The target is a peroxiredoxin of the SACOL1771 subfamily, from Gammaproteobacteria.

Target sequence: MDIKLDLSWQGGMKGSGLIKSEGLETKISIPAVYGGLGEYSNPKELYVASTAACFLSTLTAITDNKKLPLDSMTVETTAQEEGDNFTIHHVANIVLSKEARQDDVAKATEYTATADKICVVGNLARKAGVEVTAQANITFAE

Starting minibinder sequence: NERARRNIRRRIRRVRRAFDNGEMSLDEDLEAASEIFQDMFYGGLMEAELYDMIYDLLEDILEAMQ

Co-folded model of the target and the binder:
């Protein structure tokens, strides 16, 4: 699979840019801490977003194929950079359907851990020295 | 399409043999199997037979790493 991105920029350090591809369109700028506009996205956010998209799509493939009785599934991803440390943390908020059984909680927890371990983009980040972790928060629908 | 399914099946079998025979490190096994899983997902090839083959392989590799 080939990926092609087209990027443009206007206005120097305080300006903004556009990233465009078949499946992506977003504005970027230089963070304010580095003297830029401080709006829209930035390279580190896009890097973190790629790991989050990989994690969520991998988890979706597992839960769908295992027929986990889901009502909804969302992911919240945070990242911190401190010194030489860059960490990314995914939280999968899984709402099981009310027909789900108690052992589905253990299954959903297991699937979340597996999705993190096999996520290709997350593992590329780990090879680069990034700490990537994941956890599941599991509830039942009302 | 049948050609793409045949290619995926061959890739899974190759990694299974490499894992069973200890031809690569466990990290390399995980990387190879995880890449096949991702290619199947984005390639629309997550049919039951292929899914079971790759997921079983992933589980076996992950268990060996513990």
């Amino acid at each position: 699979m080939d990926i092609k991105l087209d990027l443009s920029w206007q206005g120097g350090m305080k300006g903004s840019g556009l990233i465009k591809s078949e499946g992506l369109e977003t504005k970027i700028s230089i963070p304010a801490v580095y003297g830029g506009l401080g709006e829209y996205s930035n390279p580190k956010e896009l890097y973190v977003a790629s790991t989050a998209a990989c994690f969520l799509s991998t988890l979706t493939a597992i839960t769908d194929n295992k027929k986990l009785p889901l009502d909804s599934m969302t992911v919240e991803t945070t990242a911190q950079e401190e010194g030489d440390n860059f960490t990314i943390h995914h939280v999968a908020n899984i709402v099981l359907s009310k027909e789900a059984r108690q052992d589905d909680v253990a299954k959903a927890t297991e699937y979340t851990a597996t999705a993190d371990k096999i996520c290709v983009v997350g593992n590329l980040a780990r090879k680069a020295g990034v700490e990537v972790t994941a956890q599941a928060n599991i509830t039942f629908a009302e | 399409n049948e050609r793409a399914r045949r290619n995926i099946r061959r890739r899974i079998r190759r990694v299974r043999r490499a894992f069973d025979n200890g031809e690569m490190s466990l990290d390399e096994d995980l990387e190879a199997a995880s890449e096949i899983f991702q290619d199947m997902f984005y390639g629309g090839l997550m049919e039951a037979e292929l899914y079971d083959m790759i997921y079983d392989l992933l589980e076996d590799i992950l268990e060996a790493m513990q």

All structures and binding outcomes here are computed predictions, and none has been checked by experiment.

## Candidate 1

The mutation p.Phe41Met replaces an aromatic ring in the binder's second helix that rests against target Ser57 and Ala61. Predicted affinity is far higher than for the starting design, so this becomes the parent sequence. Met41 contacts target Thr58 and Ala61; a flexible hydrophobic chain probably fits this helical surface better than a rigid ring.

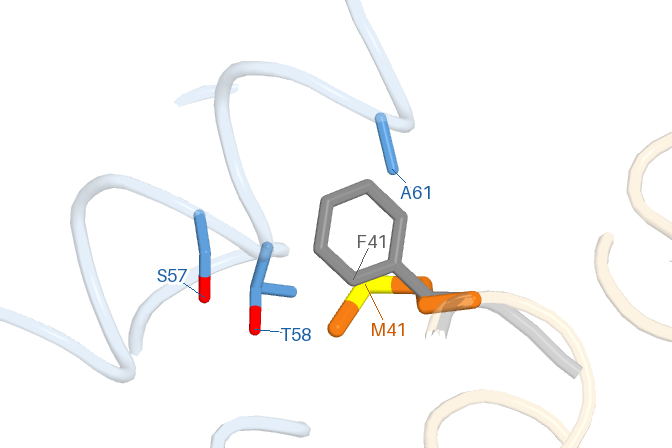
Mutation p.Phe41Met beside target Ser57, Thr58 and Ala61, with the old side chain gray, the new one orange and target residues blue. Dashes in these pictures mark polar contacts in a single prediction; a bond that most other predictions lack is treated as absent in the text.

## Candidate 2

In the third helix, p.Tyr51Ala removes a ring touching target Asn65 and Lys66, and p.Leu62Arg replaces a leucine lying against target Lys117. Modelled binding seems far weaker than for the parent sequence, which stays. No reliable bound arrangement emerges. Lost ring packing and repulsion from target Lys117 are both plausible causes.

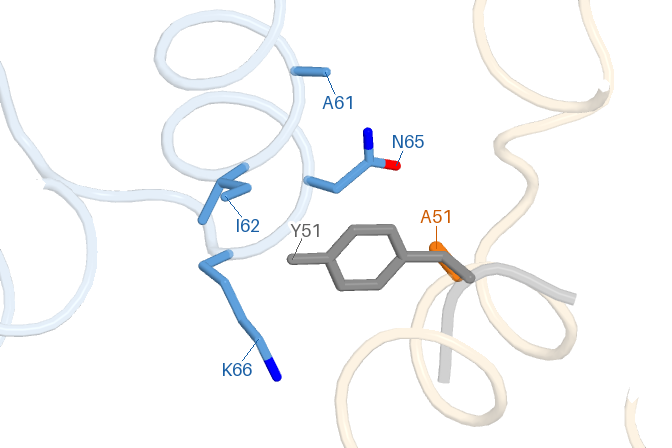
Mutation p.Tyr51Ala near target Ile62, Asn65 and Lys66.

## Candidate 3

Here p.Glu31Trp replaces the salt-bridge partner of target Lys127, and p.Leu62Glu changes the residue against target Lys117. With both introduced, predicted affinity falls sharply, and neither is kept. Trp31 contacts target Leu124 and Lys127, while Glu62 touches and forms a salt bridge with target Lys117. That charge pair apparently cannot offset losing the original bridge, the leucine, or both.

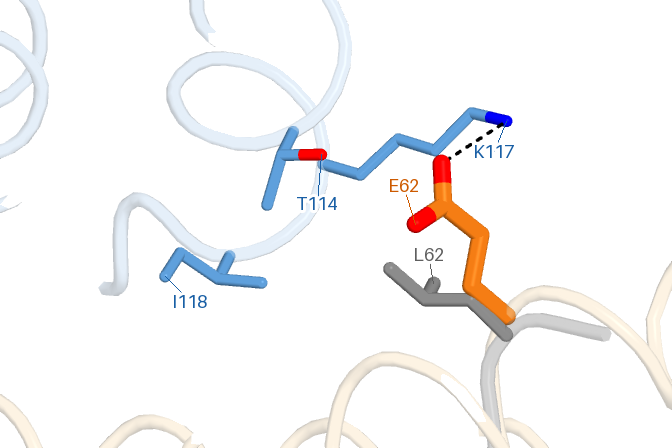
Mutation p.Leu62Glu beside target Thr114, Lys117 and Ile118.

## Candidate 4

This candidate combines p.Glu31Tyr, p.Glu35Val and p.Met46Thr. Glu31 pairs with target Lys127, Glu35 grazes target Val120, and loop residue Met46 brushes target Ala61 and Asn65. Computed against the parent sequence, the outcome is strongly negative, and the set is dropped. Tyr31 rests on target Val120, Val35 and Thr46 remain peripheral, and binder Tyr51 loses target Lys66. The missing salt bridge may contribute, but no mutation is isolated.

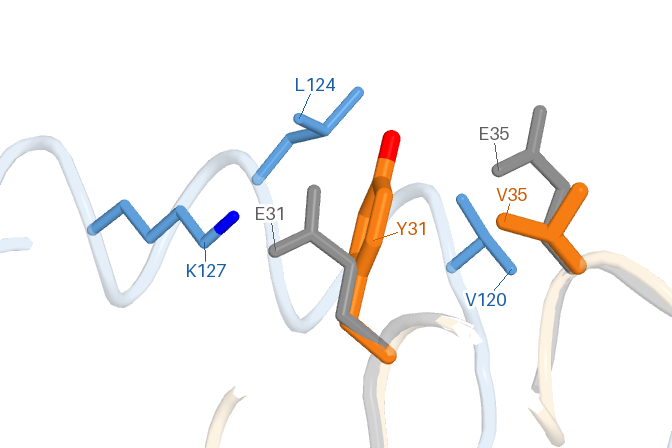
Mutations p.Glu31Tyr and p.Glu35Val near target Val120, Leu124 and Lys127.

## Candidate 5

The mutations p.Glu31Lys and p.Met46Ile alter the same salt bridge and loop, while p.Tyr55Val shortens a residue spanning target Ile62, Lys66 and Thr114. Expected affinity is far lower, so the parent sequence stands. The complex cannot be modelled with confidence. Losing the broad ring, or placing a positive charge near target Lys127, could be responsible.

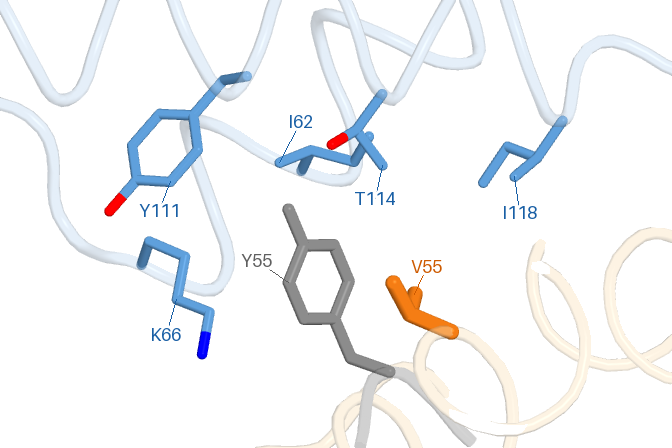
Mutation p.Tyr55Val among target Ile62, Lys66 and Thr114.

## Candidate 6

In the second helix, p.Ser34Ala and p.Gln38Val replace polar residues touching target Ile118 and Val120, respectively. Predicted binding strength is far below that of the parent sequence, and both are discarded. The new residues keep those partners, although binder Met41 loses target Thr58, suggesting a shift in how the helix sits.

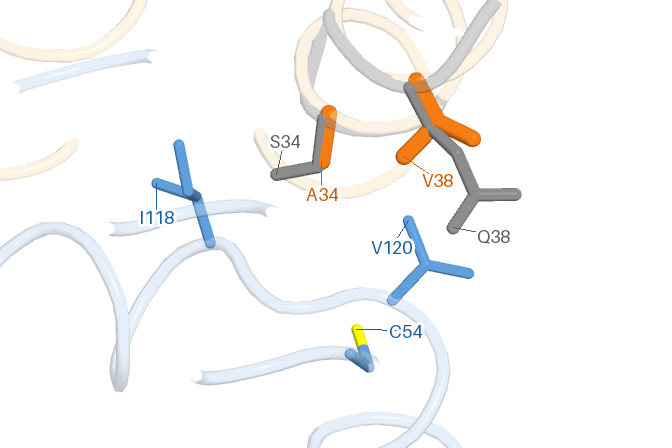
Mutations p.Ser34Ala and p.Gln38Val near target Cys54, Ile118 and Val120.

## Candidate 7

The third helix receives p.Tyr55Arg, p.Leu58Ile and p.Leu62Ile. Tyr55 covers target Ile62, Lys66 and Thr114, while the leucines meet target Ile118 and Lys117. With these introduced, modelled affinity drops steeply, and the parent sequence remains. No dependable placement is found. Arginine beside target Lys66 is a reasonable suspect, being the most drastic chemical change.

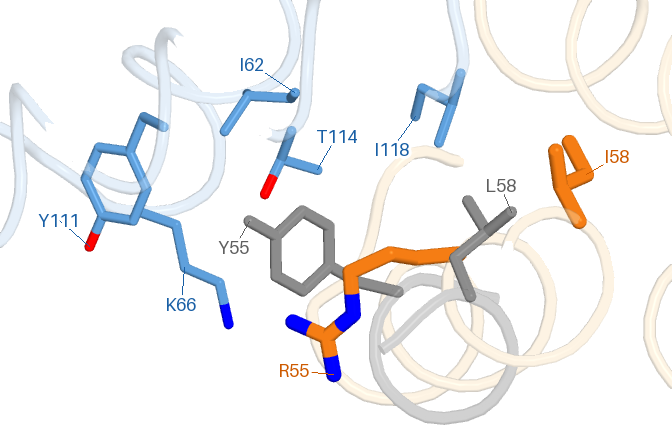
Mutations p.Tyr55Arg and p.Leu58Ile beside target Ile62, Lys66, Thr114 and Ile118.

## Candidate 8

Alone, p.Ser34Thr adds a methyl group to the residue facing target Ile118. The computed effect on binding is strongly unfavorable, so serine stays. Thr34 still touches target Ile118, and the contacts do not explain the loss. Threonine's branching may crowd the site or suit the helix poorly.

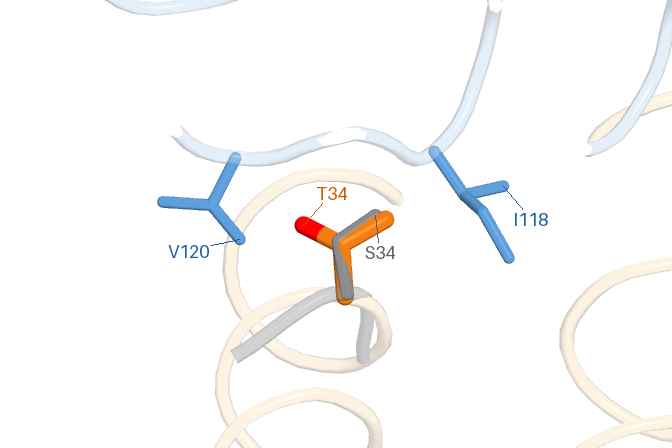
Mutation p.Ser34Thr beside target Ile118 and Val120.

## Candidate 9

Here p.Met41Ser shortens the side chain on target Thr58 and Ala61, and p.Tyr51Gln replaces the ring on target Asn65 and Lys66. Predicted affinity appears far lower than that of the parent sequence, which is retained. Ser41 only grazes target Ala61, Gln51 keeps just target Asn65, and binder Tyr55 loses target Thr114. Reduced packing is the likely cost.

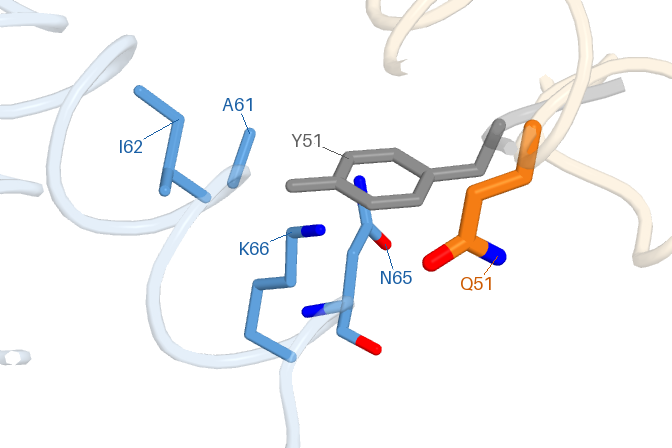
Mutation p.Tyr51Gln near target Ile62, Asn65 and Lys66.

## Candidate 10

The mutation p.Glu35Tyr changes a residue that scarcely reaches target Val120, and p.Leu58Ile reshapes one against target Ile118. Modelled binding is stronger, and both enter the parent sequence. Tyr35 now rests against target Val120, while Ile58 keeps target Ile118. Either could improve the hydrophobic fit. Ile58 is evidently tolerated here, which points to its companions in candidate 7.

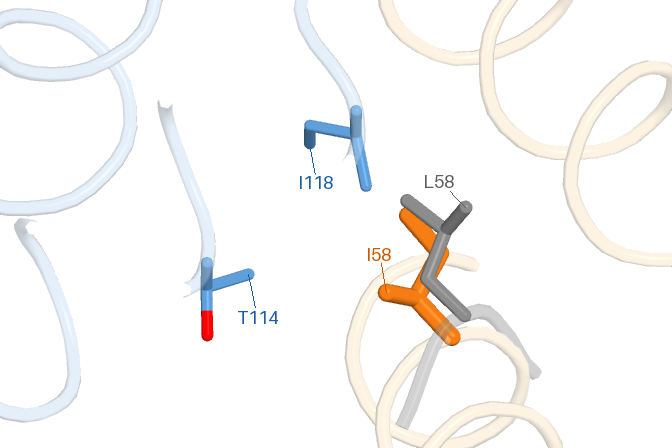
Mutation p.Leu58Ile beside target Thr114 and Ile118.

## Candidate 11

This candidate pairs p.Gln38Phe, at the contact with target Val120, with p.Tyr55Val, at the contact with target Ile62, Lys66 and Thr114. With both in place, expected affinity falls greatly, and neither is carried forward. Phe38 adds target Cys54, binder Tyr42 hydrogen-bonds to target Ser57, and binder Glu59 forms a salt bridge with target Lys66. Val55, however, merely brushes that lysine, so losing the tyrosine may outweigh these additions.

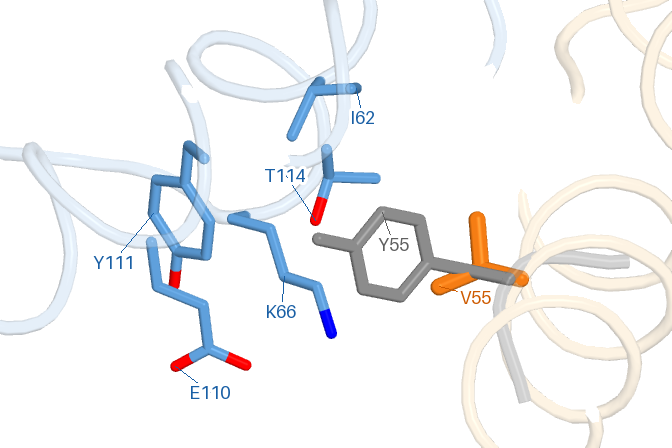
Mutation p.Tyr55Val near target Ile62, Lys66, Tyr111 and Thr114.

## Candidate 12

The mutations are p.Glu31Ala, p.Tyr35Asn and p.Tyr51Phe. Glu31 pairs with target Lys127, Tyr35 touches target Val120, and Tyr51 meets target Asn65 and Lys66. The computed outcome is positive for binding, making this the parent sequence. Ala31 has no lasting contact and Asn35 only skims target Val120, but Phe51 adds target Ile62 to the ring's partners. That hydrophobic contact may explain the gain, though it is not tested alone. The salt bridge is dispensable here, weakening it as an explanation for earlier losses.

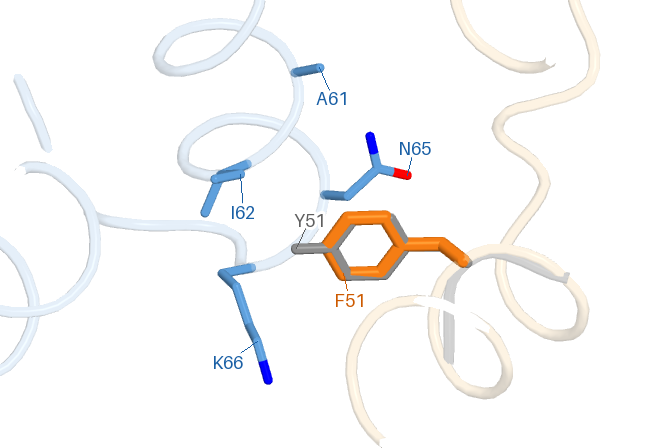
Mutation p.Tyr51Phe beside target Ile62, Asn65 and Lys66.

## Candidate 13

Next, p.Gln38Met changes the neighbor of target Val120, and p.Phe51Asp replaces the ring on target Ile62, Asn65 and Lys66. Predicted affinity is far lower, leaving the parent sequence unchanged. No trustworthy complex results. A short, charged aspartate probably substitutes poorly for the ring, although Met38 may also contribute.

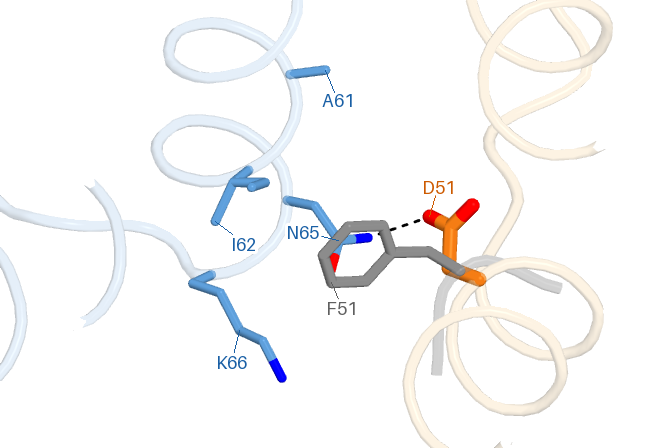
Mutation p.Phe51Asp near target Ile62, Asn65 and Lys66.

## Candidate 14

The single mutation p.Asn35Tyr restores tyrosine where asparagine hardly reaches target Val120. Modelled binding strength seems about level with the parent sequence, so Asn35 stays. Tyr35 regains its packing against target Val120, suggesting that this contact adds little.

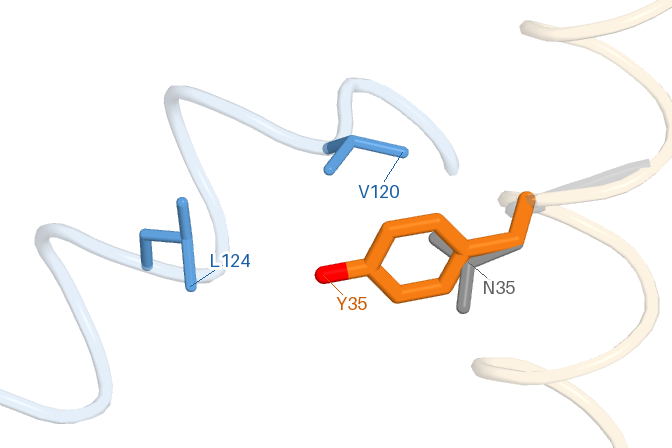
Mutation p.Asn35Tyr beside target Val120 and Leu124.

## Candidate 15

Here p.Ile58Met alters the residue against target Ile118, and p.Gln66Arg changes the binder's last residue, which has no stable partner. With these introduced, predicted affinity falls, and both are set aside. Met58 keeps target Ile118 and Arg66 remains unengaged. Binder Glu59 gains a hydrogen bond to target Thr114, but binder Phe37 loses target Thr58 and Ile62. The longer methionine may disturb neighboring packing.

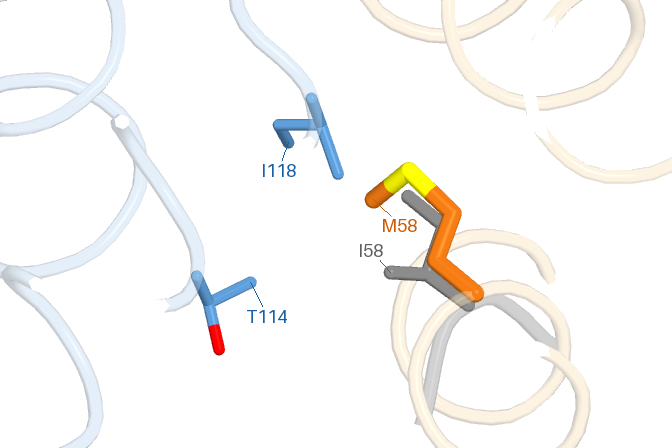
Mutation p.Ile58Met beside target Thr114 and Ile118.

## Candidate 16

This candidate carries p.Gln38Tyr, p.Phe51Tyr and p.Gln66Phe. Gln38 touches target Val120, Phe51 covers target Ile62, Asn65 and Lys66, and binder Gln66 lacks a steady contact. Computed against the parent sequence, the outcome is strongly negative, and none is kept. Tyr38 adds target Cys54 and Phe66 reaches target Lys117, but Tyr51 loses target Ile62. Binder Tyr42 trades packing on target Met1 for a hydrogen bond to target Ser57. Bulk at binder position 38 or the restored hydroxyl at 51 may be costly.

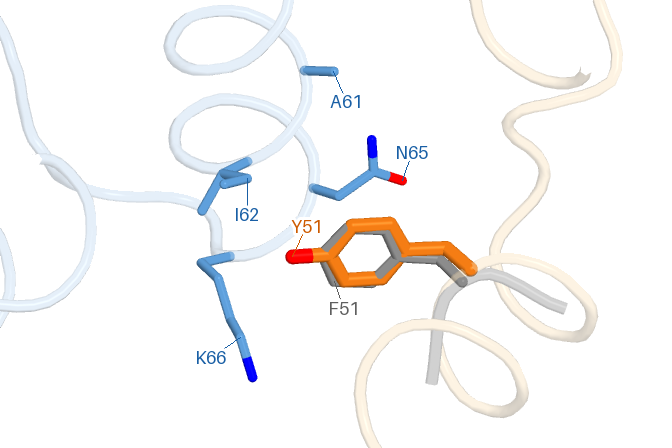
Mutation p.Phe51Tyr near target Ile62, Asn65 and Lys66.

## What the predictions favor

Candidate 12 is the best overall, with a confidently modelled interface and far better predicted binding than the start. Relative to the start, it carries p.Glu31Ala, p.Glu35Asn, p.Phe41Met, p.Tyr51Phe and p.Leu58Ile.

Final sequence: NERARRNIRRRIRRVRRAFDNGEMSLDEDLAAASNIFQDMMYGGLMEAELFDMIYDLIEDILEAMQ

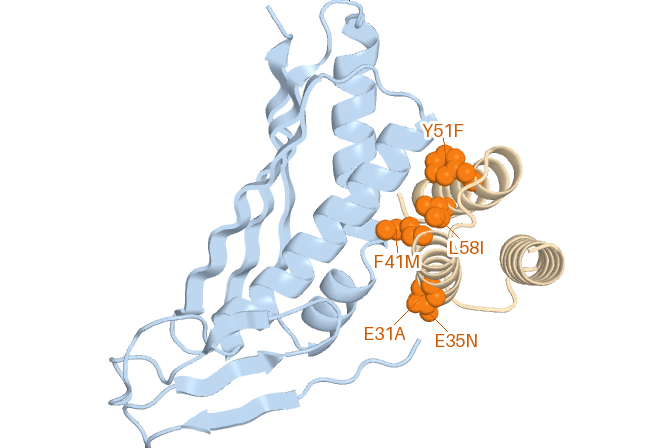
The whole final complex, with the target pale blue, the binder pale orange and side chains that differ from the start as orange spheres.

On the binder's second helix, the predictions favor small Ser34 against target Ile118, Gln38 against target Val120, and flexible, hydrophobic Met41 over target Ser57, Thr58 and Ala61. Binder Phe37 spans target Thr58, Ala61, Ile62 and Ile118, and binder Tyr42 meets target Met1, though neither is varied.

On the third helix, they favor aromatic Phe51 and Tyr55 around target Ile62 and Lys66, with aliphatic Ile58 and Leu62 against target Ile118 and Lys117. Binder position 31 needs no salt bridge, and position 35 accepts asparagine or tyrosine.

The predictions disfavor threonine at binder position 34. On the less direct evidence of combined mutations, they also disfavor removing the rings at 51 or 55, shortening Met41, putting a charge at 62, or replacing Gln38 with a hydrophobic or aromatic residue. Extra contacts alone do not ensure better predicted binding.